Engineer: What is the starting design, and how does it sit? The target is the phosphohistidine phosphatase SixA from Methanoregulaceae: MDLYIMRHGKAGVADHSDPRDSERCLSKPGREEISLTGAWMKAREIEFSTIASSPLRRAAETASIIARALGDPDRVTFWDELAIGPPPGTVVQKIREIMPENRILLVGHEPQLSSLVSLLICSRHECNIVLKKGGIARVRFHGDPGSGELLWLLSPGMIQEWHSKDR

The starting minibinder is: SMSRKDRLAEKFLEDLEKTLKEKGKVSEEDLKKIFFKGSGSDNESKFKQFLDVVQDDVLDRKQLFAVFKIFLPMLQ

Predicted starting complex, target first:
Amino acid sequence: MDLYIMRHGKAGVADHSDPRDSERCLSKPGREEISLTGAWMKAREIEFSTIASSPLRRAAETASIIARALGDPDRVTFWDELAIGPPPGTVVQKIREIMPENRILLVGHEPQLSSLVSLLICSRHECNIVLKKGGIARVRFHGDPGSGELLWLLSPGMIQEWHSKDR
Amino acid sequence: SMSRKDRLAEKFLEDLEKTLKEKGKVSEEDLKKIFFKGSGSDNESKFKQFLDVVQDDVLDRKQLFAVFKIFLPMLQ
Repeated sequence: MDLYIMRHGKAGVADHSDPRDSERCLSKPGREEISLTGAWMKAREIEFSTIASSPLRRAAETASIIARALGDPDRVTFWDELAIGPPPGTVVQKIREIMPENRILLVGHEPQLSSLVSLLICSRHECNIVLKKGGIARVRFHGDPGSGELLWLLSPGMIQEWHSKDR
Repeated sequence: SMSRKDRLAEKFLEDLEKTLKEKGKVSEEDLKKIFFKGSGSDNESKFKQFLDVVQDDVLDRKQLFAVFKIFLPMLQ
């Protein structure tokens, strides 16, 4: 199983006086970056059997942009395990429940996603992995924590550079 | 029964709340001291990652508890 583990795109400025942080949307630059990522995935003919997202608006919007770019806007499902708070081990259990799906996209938040990648590849929470907003880690997972293989790690800047060179 | 990580995270939150009560705000330097004390670490890169998360998101007490636990070493 190949896991595309994606941090939501750039969002509007956090307002620590506003208790409705879960409703904070992507910024205009954030939507543009995620659209380029979707176009890149489409050009590479990447398909997901599942697109799972945190229910928080900025993650859902990221997932929706990707799903629309790939021609399947109804593919997005929501996992409470990907919200802010749940331990990354609960995400591993949820992944195991849907095996042997070929390729899935997970959209969530830091620090959970970096910890999830570390748990999959090292059986630990402490591998030093930097996942930028809109960044993606591709992990090949065989079902047991620590057996995973980090195939690559991409930032939106790297995707923008590839689009610029190909134009 | 609370785990070791749960006790450390609760102590971190208590120290943070005490500093907020005493000073009216928590400076970045205060947060750094409390983070290193609570985690048993002196890793500046880990503190910077923690700081970036807590500045980017509005975290309630339960969420901050969960986030801080992720930064604890396995041997603590």

Analyst: Every structure here, and every gain, loss or tie, is computed rather than measured. The binder docks through helices 3 and 4 and the loop between them. Its Asp56 and Asp57 face a basic patch on the target, formed by Arg7, Arg24, Arg58 and Lys133. Binder Val53, Val67, Ile70 and Phe71 gather around target Pro111, while binder Leu59 and Gln63 rest against target Ile84.

Engineer: What happens with D57G and M74Y together?

Analyst: In the loop, Asp57 forms salt bridges to target Arg24 and Arg58 and touches Ile84, but lies near the target's like-charged Asp21. Met74, on helix 4, meets target Arg124 and has a backbone hydrogen bond with Glu126. Predicted binding is essentially unchanged, so the starting design remains the baseline. Gly57 makes little contact, while Tyr74 hydrogen-bonds to the target backbone at His125, Cys127 and Asn128. A loss and a gain may cancel, but the pair cannot establish that.

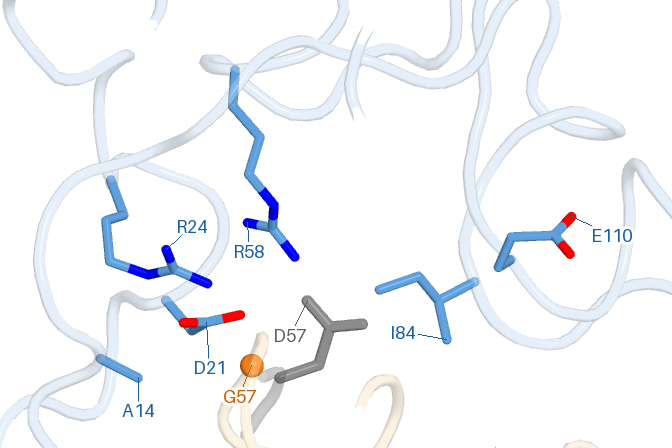
D57G, with the old residue in gray, the new in orange, and target residues including Asp21, Arg24 and Arg58 in blue. The close-ups each come from a single predicted structure, whose polar contacts are dashed; only those that persist from model to model count as bonds in the text.

Engineer: What about P73D?

Analyst: Pro73, in helix 4, only grazes target Glu126. Predicted binding is greatly improved, and this variant becomes the baseline. Asp73 lies against target His125. Binder Ile70 now reaches target Pro88 and binder Gln76 reaches target Glu126, although Met74 gives up its backbone hydrogen bond. Proline lacks the amide hydrogen a regular helix uses, so removing it may let this end settle against the target.

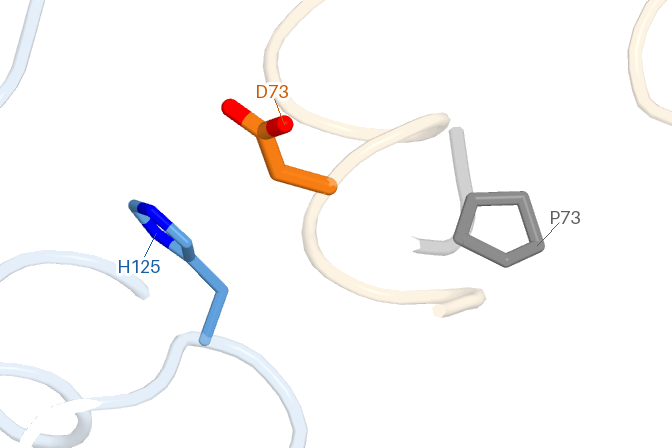
P73D beside target His125, with the old binder superimposed on the new pose.

Engineer: How does D56E fare?

Analyst: Asp56, on helix 3, pairs with target Arg7 and Lys133 and has a backbone hydrogen bond with Arg24. The calculation has no clear preference, so aspartate stays. Glu56 keeps the backbone bond and the Lys133 bridge, trades Arg7 for a bridge to Arg24, and touches target His8. The basic patch seems to offer the longer acid alternative partners.

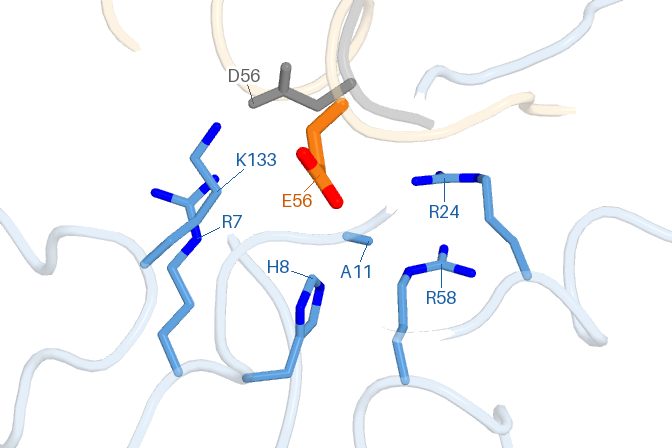
D56E among target Arg7, His8, Arg24 and Lys133.

Engineer: And M74R?

Analyst: In the baseline, Met74 rests on target Ser115 and His125. The swap is disfavored by the calculation. Arg74 bridges to target Glu126 and hydrogen-bonds to Ser114, Ser115 and the Pro111 backbone, but binder Val53, Ile70 and Gln76 lose their respective contacts with target Glu110, Gln112 and Glu126. The new polar bonds may not repay the disturbed packing and the cost of stripping water from arginine.

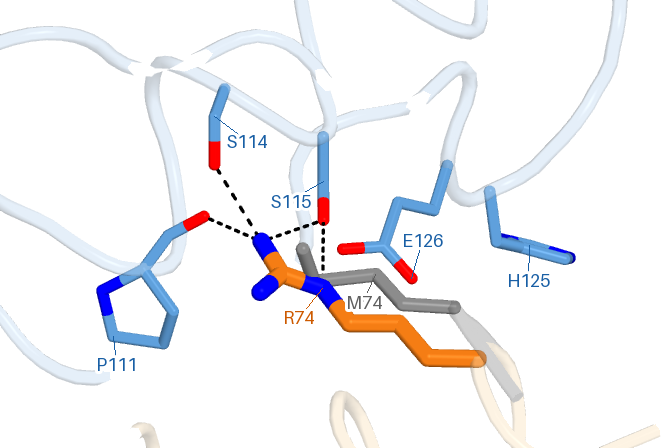
M74R with target Pro111, Ser114, Ser115, His125 and Glu126.

Engineer: What does Q55R do?

Analyst: Gln55, on helix 3, merely brushes target Ala14 and His16. Predicted binding stays about level, and the swap is not kept. Arg55 is just as peripheral, so its charge probably has little to act on.

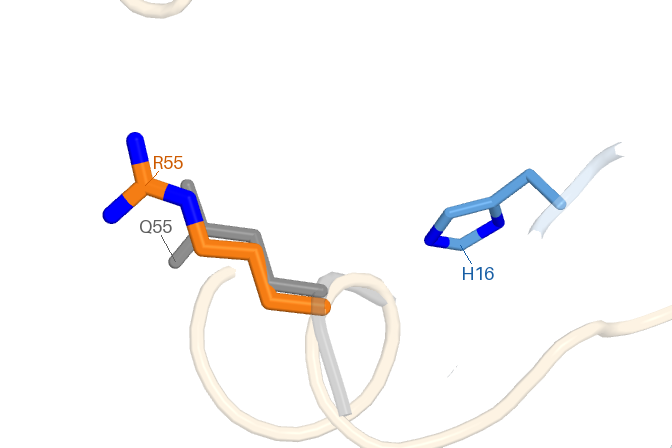
Q55R near target His16.

Engineer: How about M74I?

Analyst: This again replaces the methionine lying on target Ser115 and His125. Predicted binding is reduced, so Met74 stays. Ile74 scarcely reaches those residues, and binder Ile70 and Gln76 lose contact with target Gln112 and Glu126, respectively. A shorter side chain, branched near the backbone, probably cannot follow this surface as flexible methionine does.

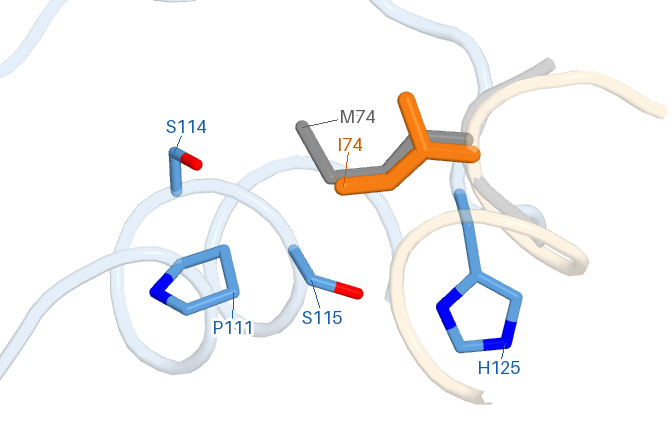
M74I with target Pro111, Ser114, Ser115 and His125.

Engineer: What comes of pairing Q49W with Q55V?

Analyst: Both helix 3 glutamines make only glancing contact, Gln49 with target Val130 and Gln55 with target Ala14 and His16. The calculation rates the pair about even with the baseline, and neither is adopted. Trp49 meets target Ser114, and Val55 has a backbone hydrogen bond with target His16. Those gains may be offset as binder Val53 parts from target Glu110 and binder Gln76 from target Glu126.

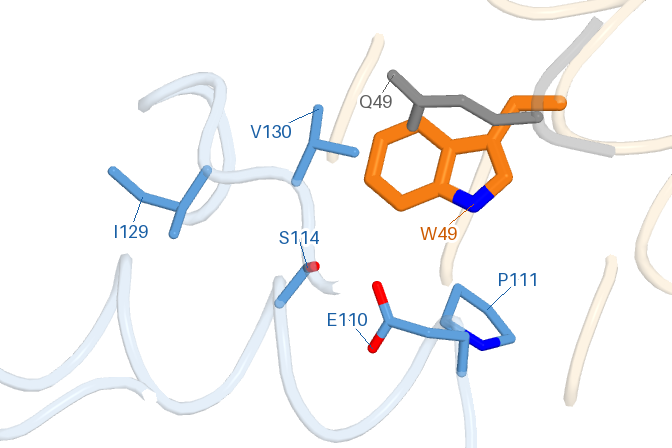
Q49W with target Glu110, Pro111, Ser114 and Val130.

Engineer: And D73Q with Q76H?

Analyst: Asp73 touches target His125, and Gln76, at the binder's tail, touches target Glu126. Predicted binding is about the same, so the baseline stands. Gln73 still lies against His125, while His76 makes little contact. This suggests that the earlier gain at 73 owes more to removing proline than to adding negative charge.

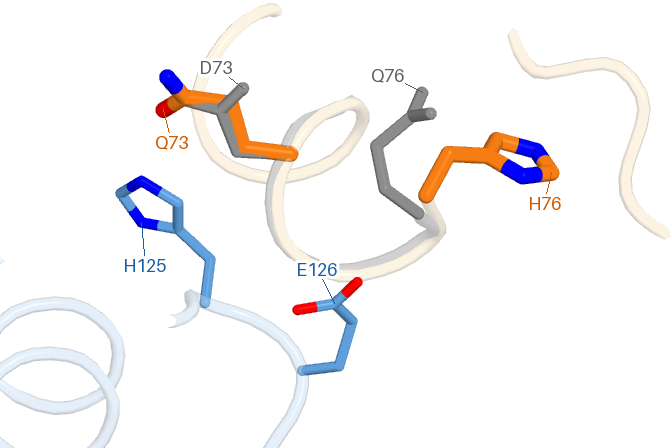
D73Q and Q76H beside target His125 and Glu126.

Engineer: What about Q49F alone?

Analyst: Gln49 only skims target Val130. The swap is favored by the calculation and joins the baseline. Phe49 lies across target Glu110, Pro111 and Ser114, extending the binder's nonpolar cluster around that proline. Its ring appears to fit where the bulkier tryptophan, in its paired variant, engages only the serine.

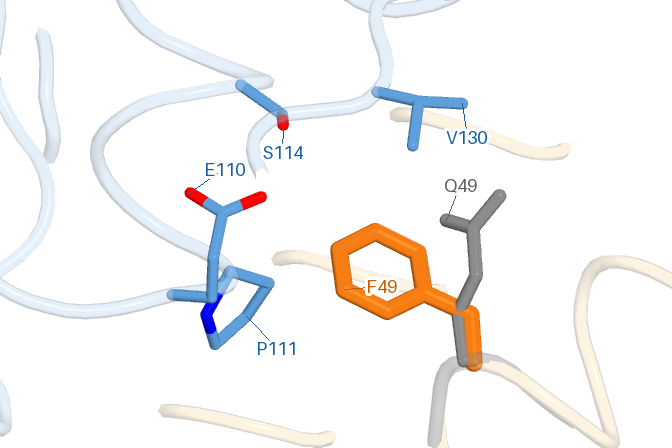
Q49F with target Glu110, Pro111, Ser114 and Val130.

Engineer: How do D56W and V58N fare together?

Analyst: Asp56 holds its salt bridges to target Arg7 and Lys133. Val58, in the loop, nestles against target His16 and Asp21, with a backbone hydrogen bond to the latter. Predicted binding is sharply reduced, and both swaps are dropped. The variant cannot be placed reliably, so its contacts are unknown. Replacing an acid with a large ring in a basic patch is a plausible cause, but Asn58 may contribute.

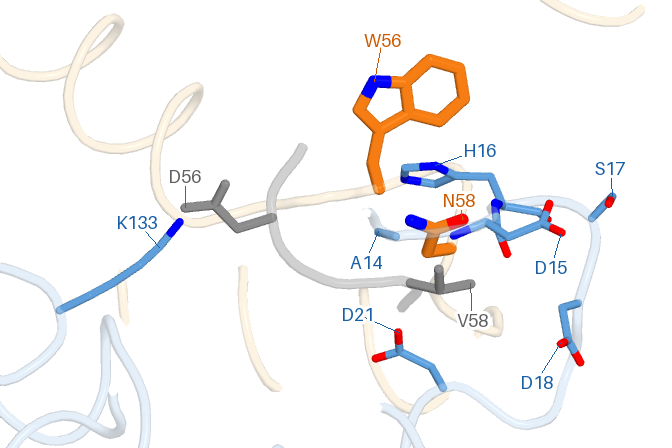
D56W and V58N overlaid on the earlier design's pose, near target His16, Asp21 and Lys133.

Engineer: What is the effect of K46H?

Analyst: Lys46, on helix 3, hydrogen-bonds to target Asn128. The calculation disfavors the swap, so lysine remains. His46 finds no lasting contact, probably because it is too short to span the gap.

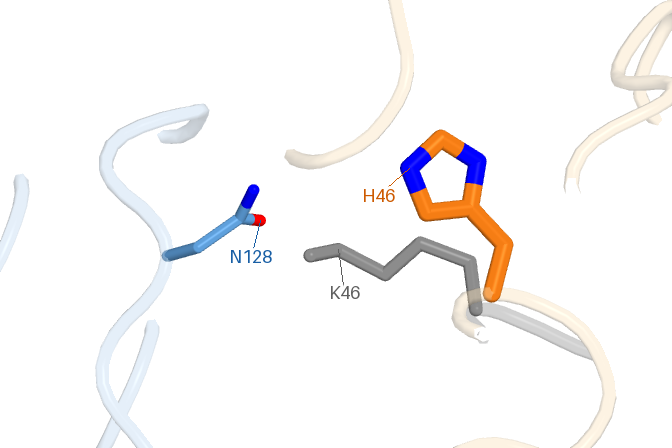
K46H with target Asn128.

Engineer: And D57N together with A66G?

Analyst: Asp57 still bridges target Arg24 and Arg58, touching Ile84 and sitting close to Asp21. Ala66, on helix 4, rests on target Gly85. Predicted binding is improved, and both swaps enter the baseline. Asn57 hydrogen-bonds to Arg58, while Gly66 hardly reaches Gly85. A neutral amide may relieve repulsion from Asp21 while preserving a polar link, though neither swap is tested alone.

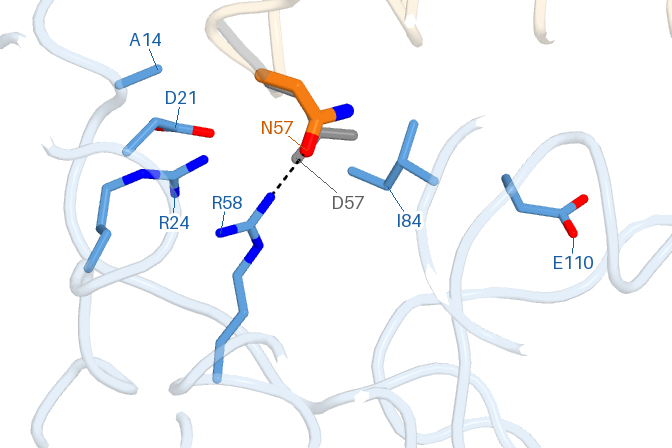
D57N among target Asp21, Arg24, Arg58 and Ile84.

Engineer: What about V53M with N57L?

Analyst: Val53, on helix 3, sits against target Glu110 and Pro111, and Asn57 bonds to target Arg58. The calculation strongly disfavors this variant, leaving the baseline in place. No dependable docked arrangement emerges. Methionine may crowd a snug site, and leucine brings a nonpolar side chain among charges, but their effects cannot be separated.

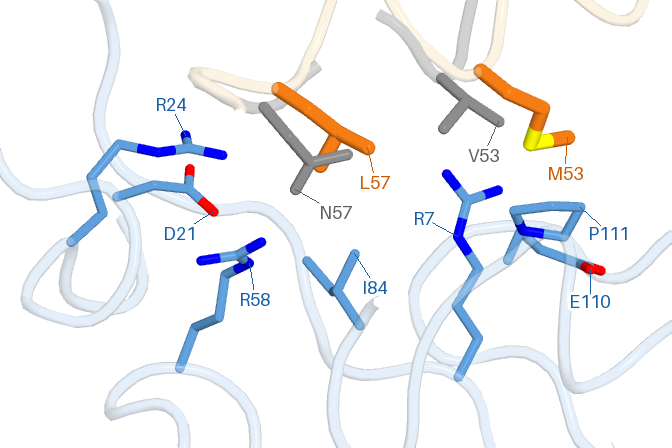
V53M and N57L with target Asp21, Arg24, Arg58, Glu110 and Pro111.

Engineer: How does V53H do on its own?

Analyst: It replaces the same valine against target Glu110 and Pro111. Predicted binding is reduced, and valine stays. His53 keeps both contacts, and binder Met74 even gains target Pro111 and Ser114, so the contacts do not explain the result. Burying a larger, more polar ring might carry a cost.

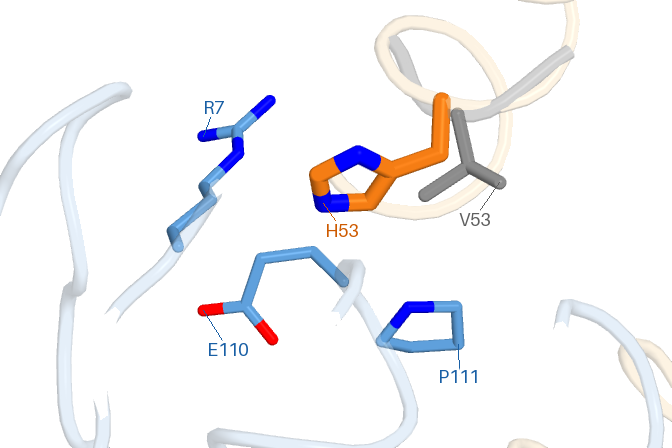
V53H with target Arg7, Glu110 and Pro111.

Engineer: And Q55Y?

Analyst: Gln55 remains at the fringe of target Ala14 and His16. Predicted binding is effectively unchanged, as is the baseline. Tyr55 only grazes Ala14, again suggesting that this side chain contributes little.

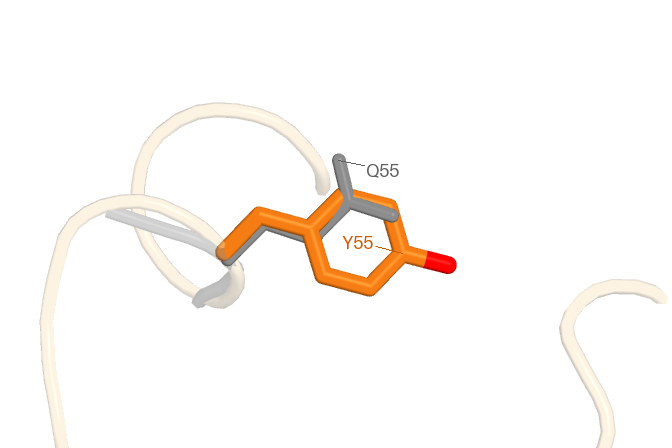
Q55Y, with no target residue near enough to be drawn.

Engineer: What happens with F49R?

Analyst: Phe49 covers target Glu110, Pro111 and Ser114. The calculation finds the two about equal, so phenylalanine is retained. Arg49 forms salt bridges to target Glu110 and Glu126 and a hydrogen bond to Ser114. Binder Lys46 and Met74 gain contact with Glu126, but Lys46 loses its bond to target Asn128 and binder Val53 leaves Glu110. Charge pairing seems able to stand in for ring packing here.

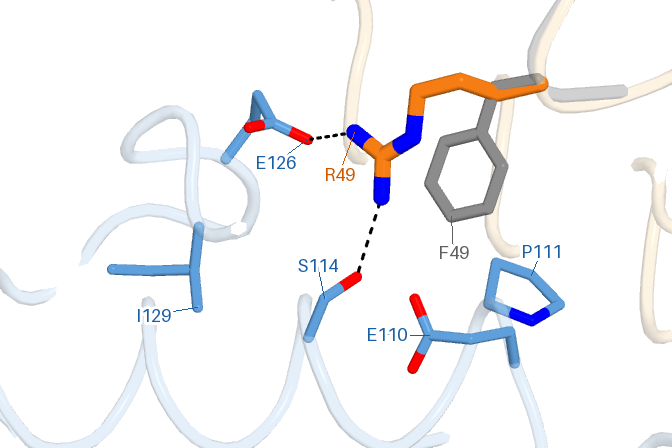
F49R with target Glu110, Pro111, Ser114 and Glu126.

Engineer: What about D56E combined with G66P?

Analyst: Asp56 bridges target Arg7 and Lys133, while Gly66 is only just in reach of target Gly85. Predicted binding is reduced, and the pair is set aside. Glu56 retains only the backbone bond with target Arg24. Pro66 touches Gly85, but binder Gln63 loses target Ile84. Since D56E alone is neutral on an earlier baseline, proline distorting helix 4 is a reasonable suspect, although the missing salt bridges may also matter.

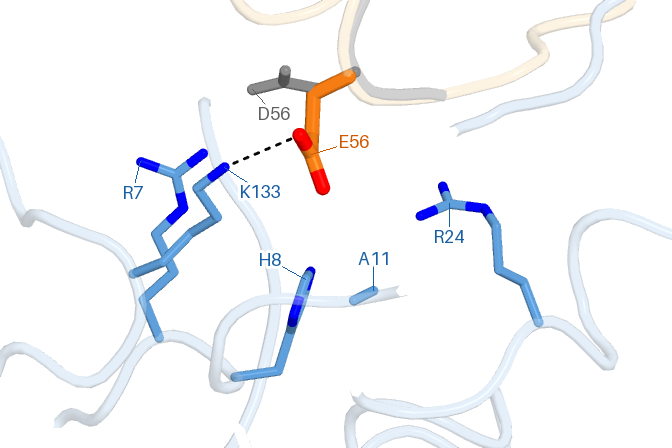
D56E with target Arg7, His8, Arg24 and Lys133.

Engineer: Which design comes out best overall?

Analyst: The one carrying Q49F, D57N, A66G and P73D, with a confidently modelled interface and predicted binding greatly improved over the start. Its sequence is: SMSRKDRLAEKFLEDLEKTLKEKGKVSEEDLKKIFFKGSGSDNESKFKFFLDVVQDNVLDRKQLFGVFKIFLDMLQ

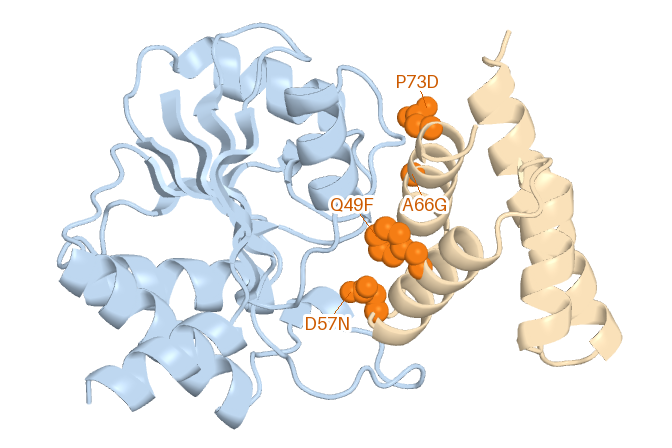
The final complex, with the target pale blue, the binder pale orange and the side chains changed from the start as orange spheres.

Engineer: So what does this target want from a binder?

Analyst: The predictions favor a nonpolar cluster around target Pro111, built from binder Phe49, Val53, Val67, Ile70 and Phe71, with arginine a comparable option at 49. At the target's basic patch, they favor an acid at binder position 56 and, at least alongside Gly66, a neutral amide at 57. Binder Val58 covers target His16 and Asp21, while binder Leu59 and Gln63 cover target Ile84. Positions 59, 63, 67, 70 and 71 are never varied, so their roles rest on modelled contacts alone.

Toward the binder's edges, the predictions favor a long hydrogen-bond donor at 46, aspartate or glutamine at 73, and flexible methionine at 74, while 55 tolerates varied side chains. They argue against proline at 73, histidine at 46 or 53, and arginine or isoleucine at 74. On the evidence of paired swaps only, they also caution against tryptophan at 56 with asparagine at 58, methionine at 53 with leucine at 57, and proline at 66 with glutamate at 56.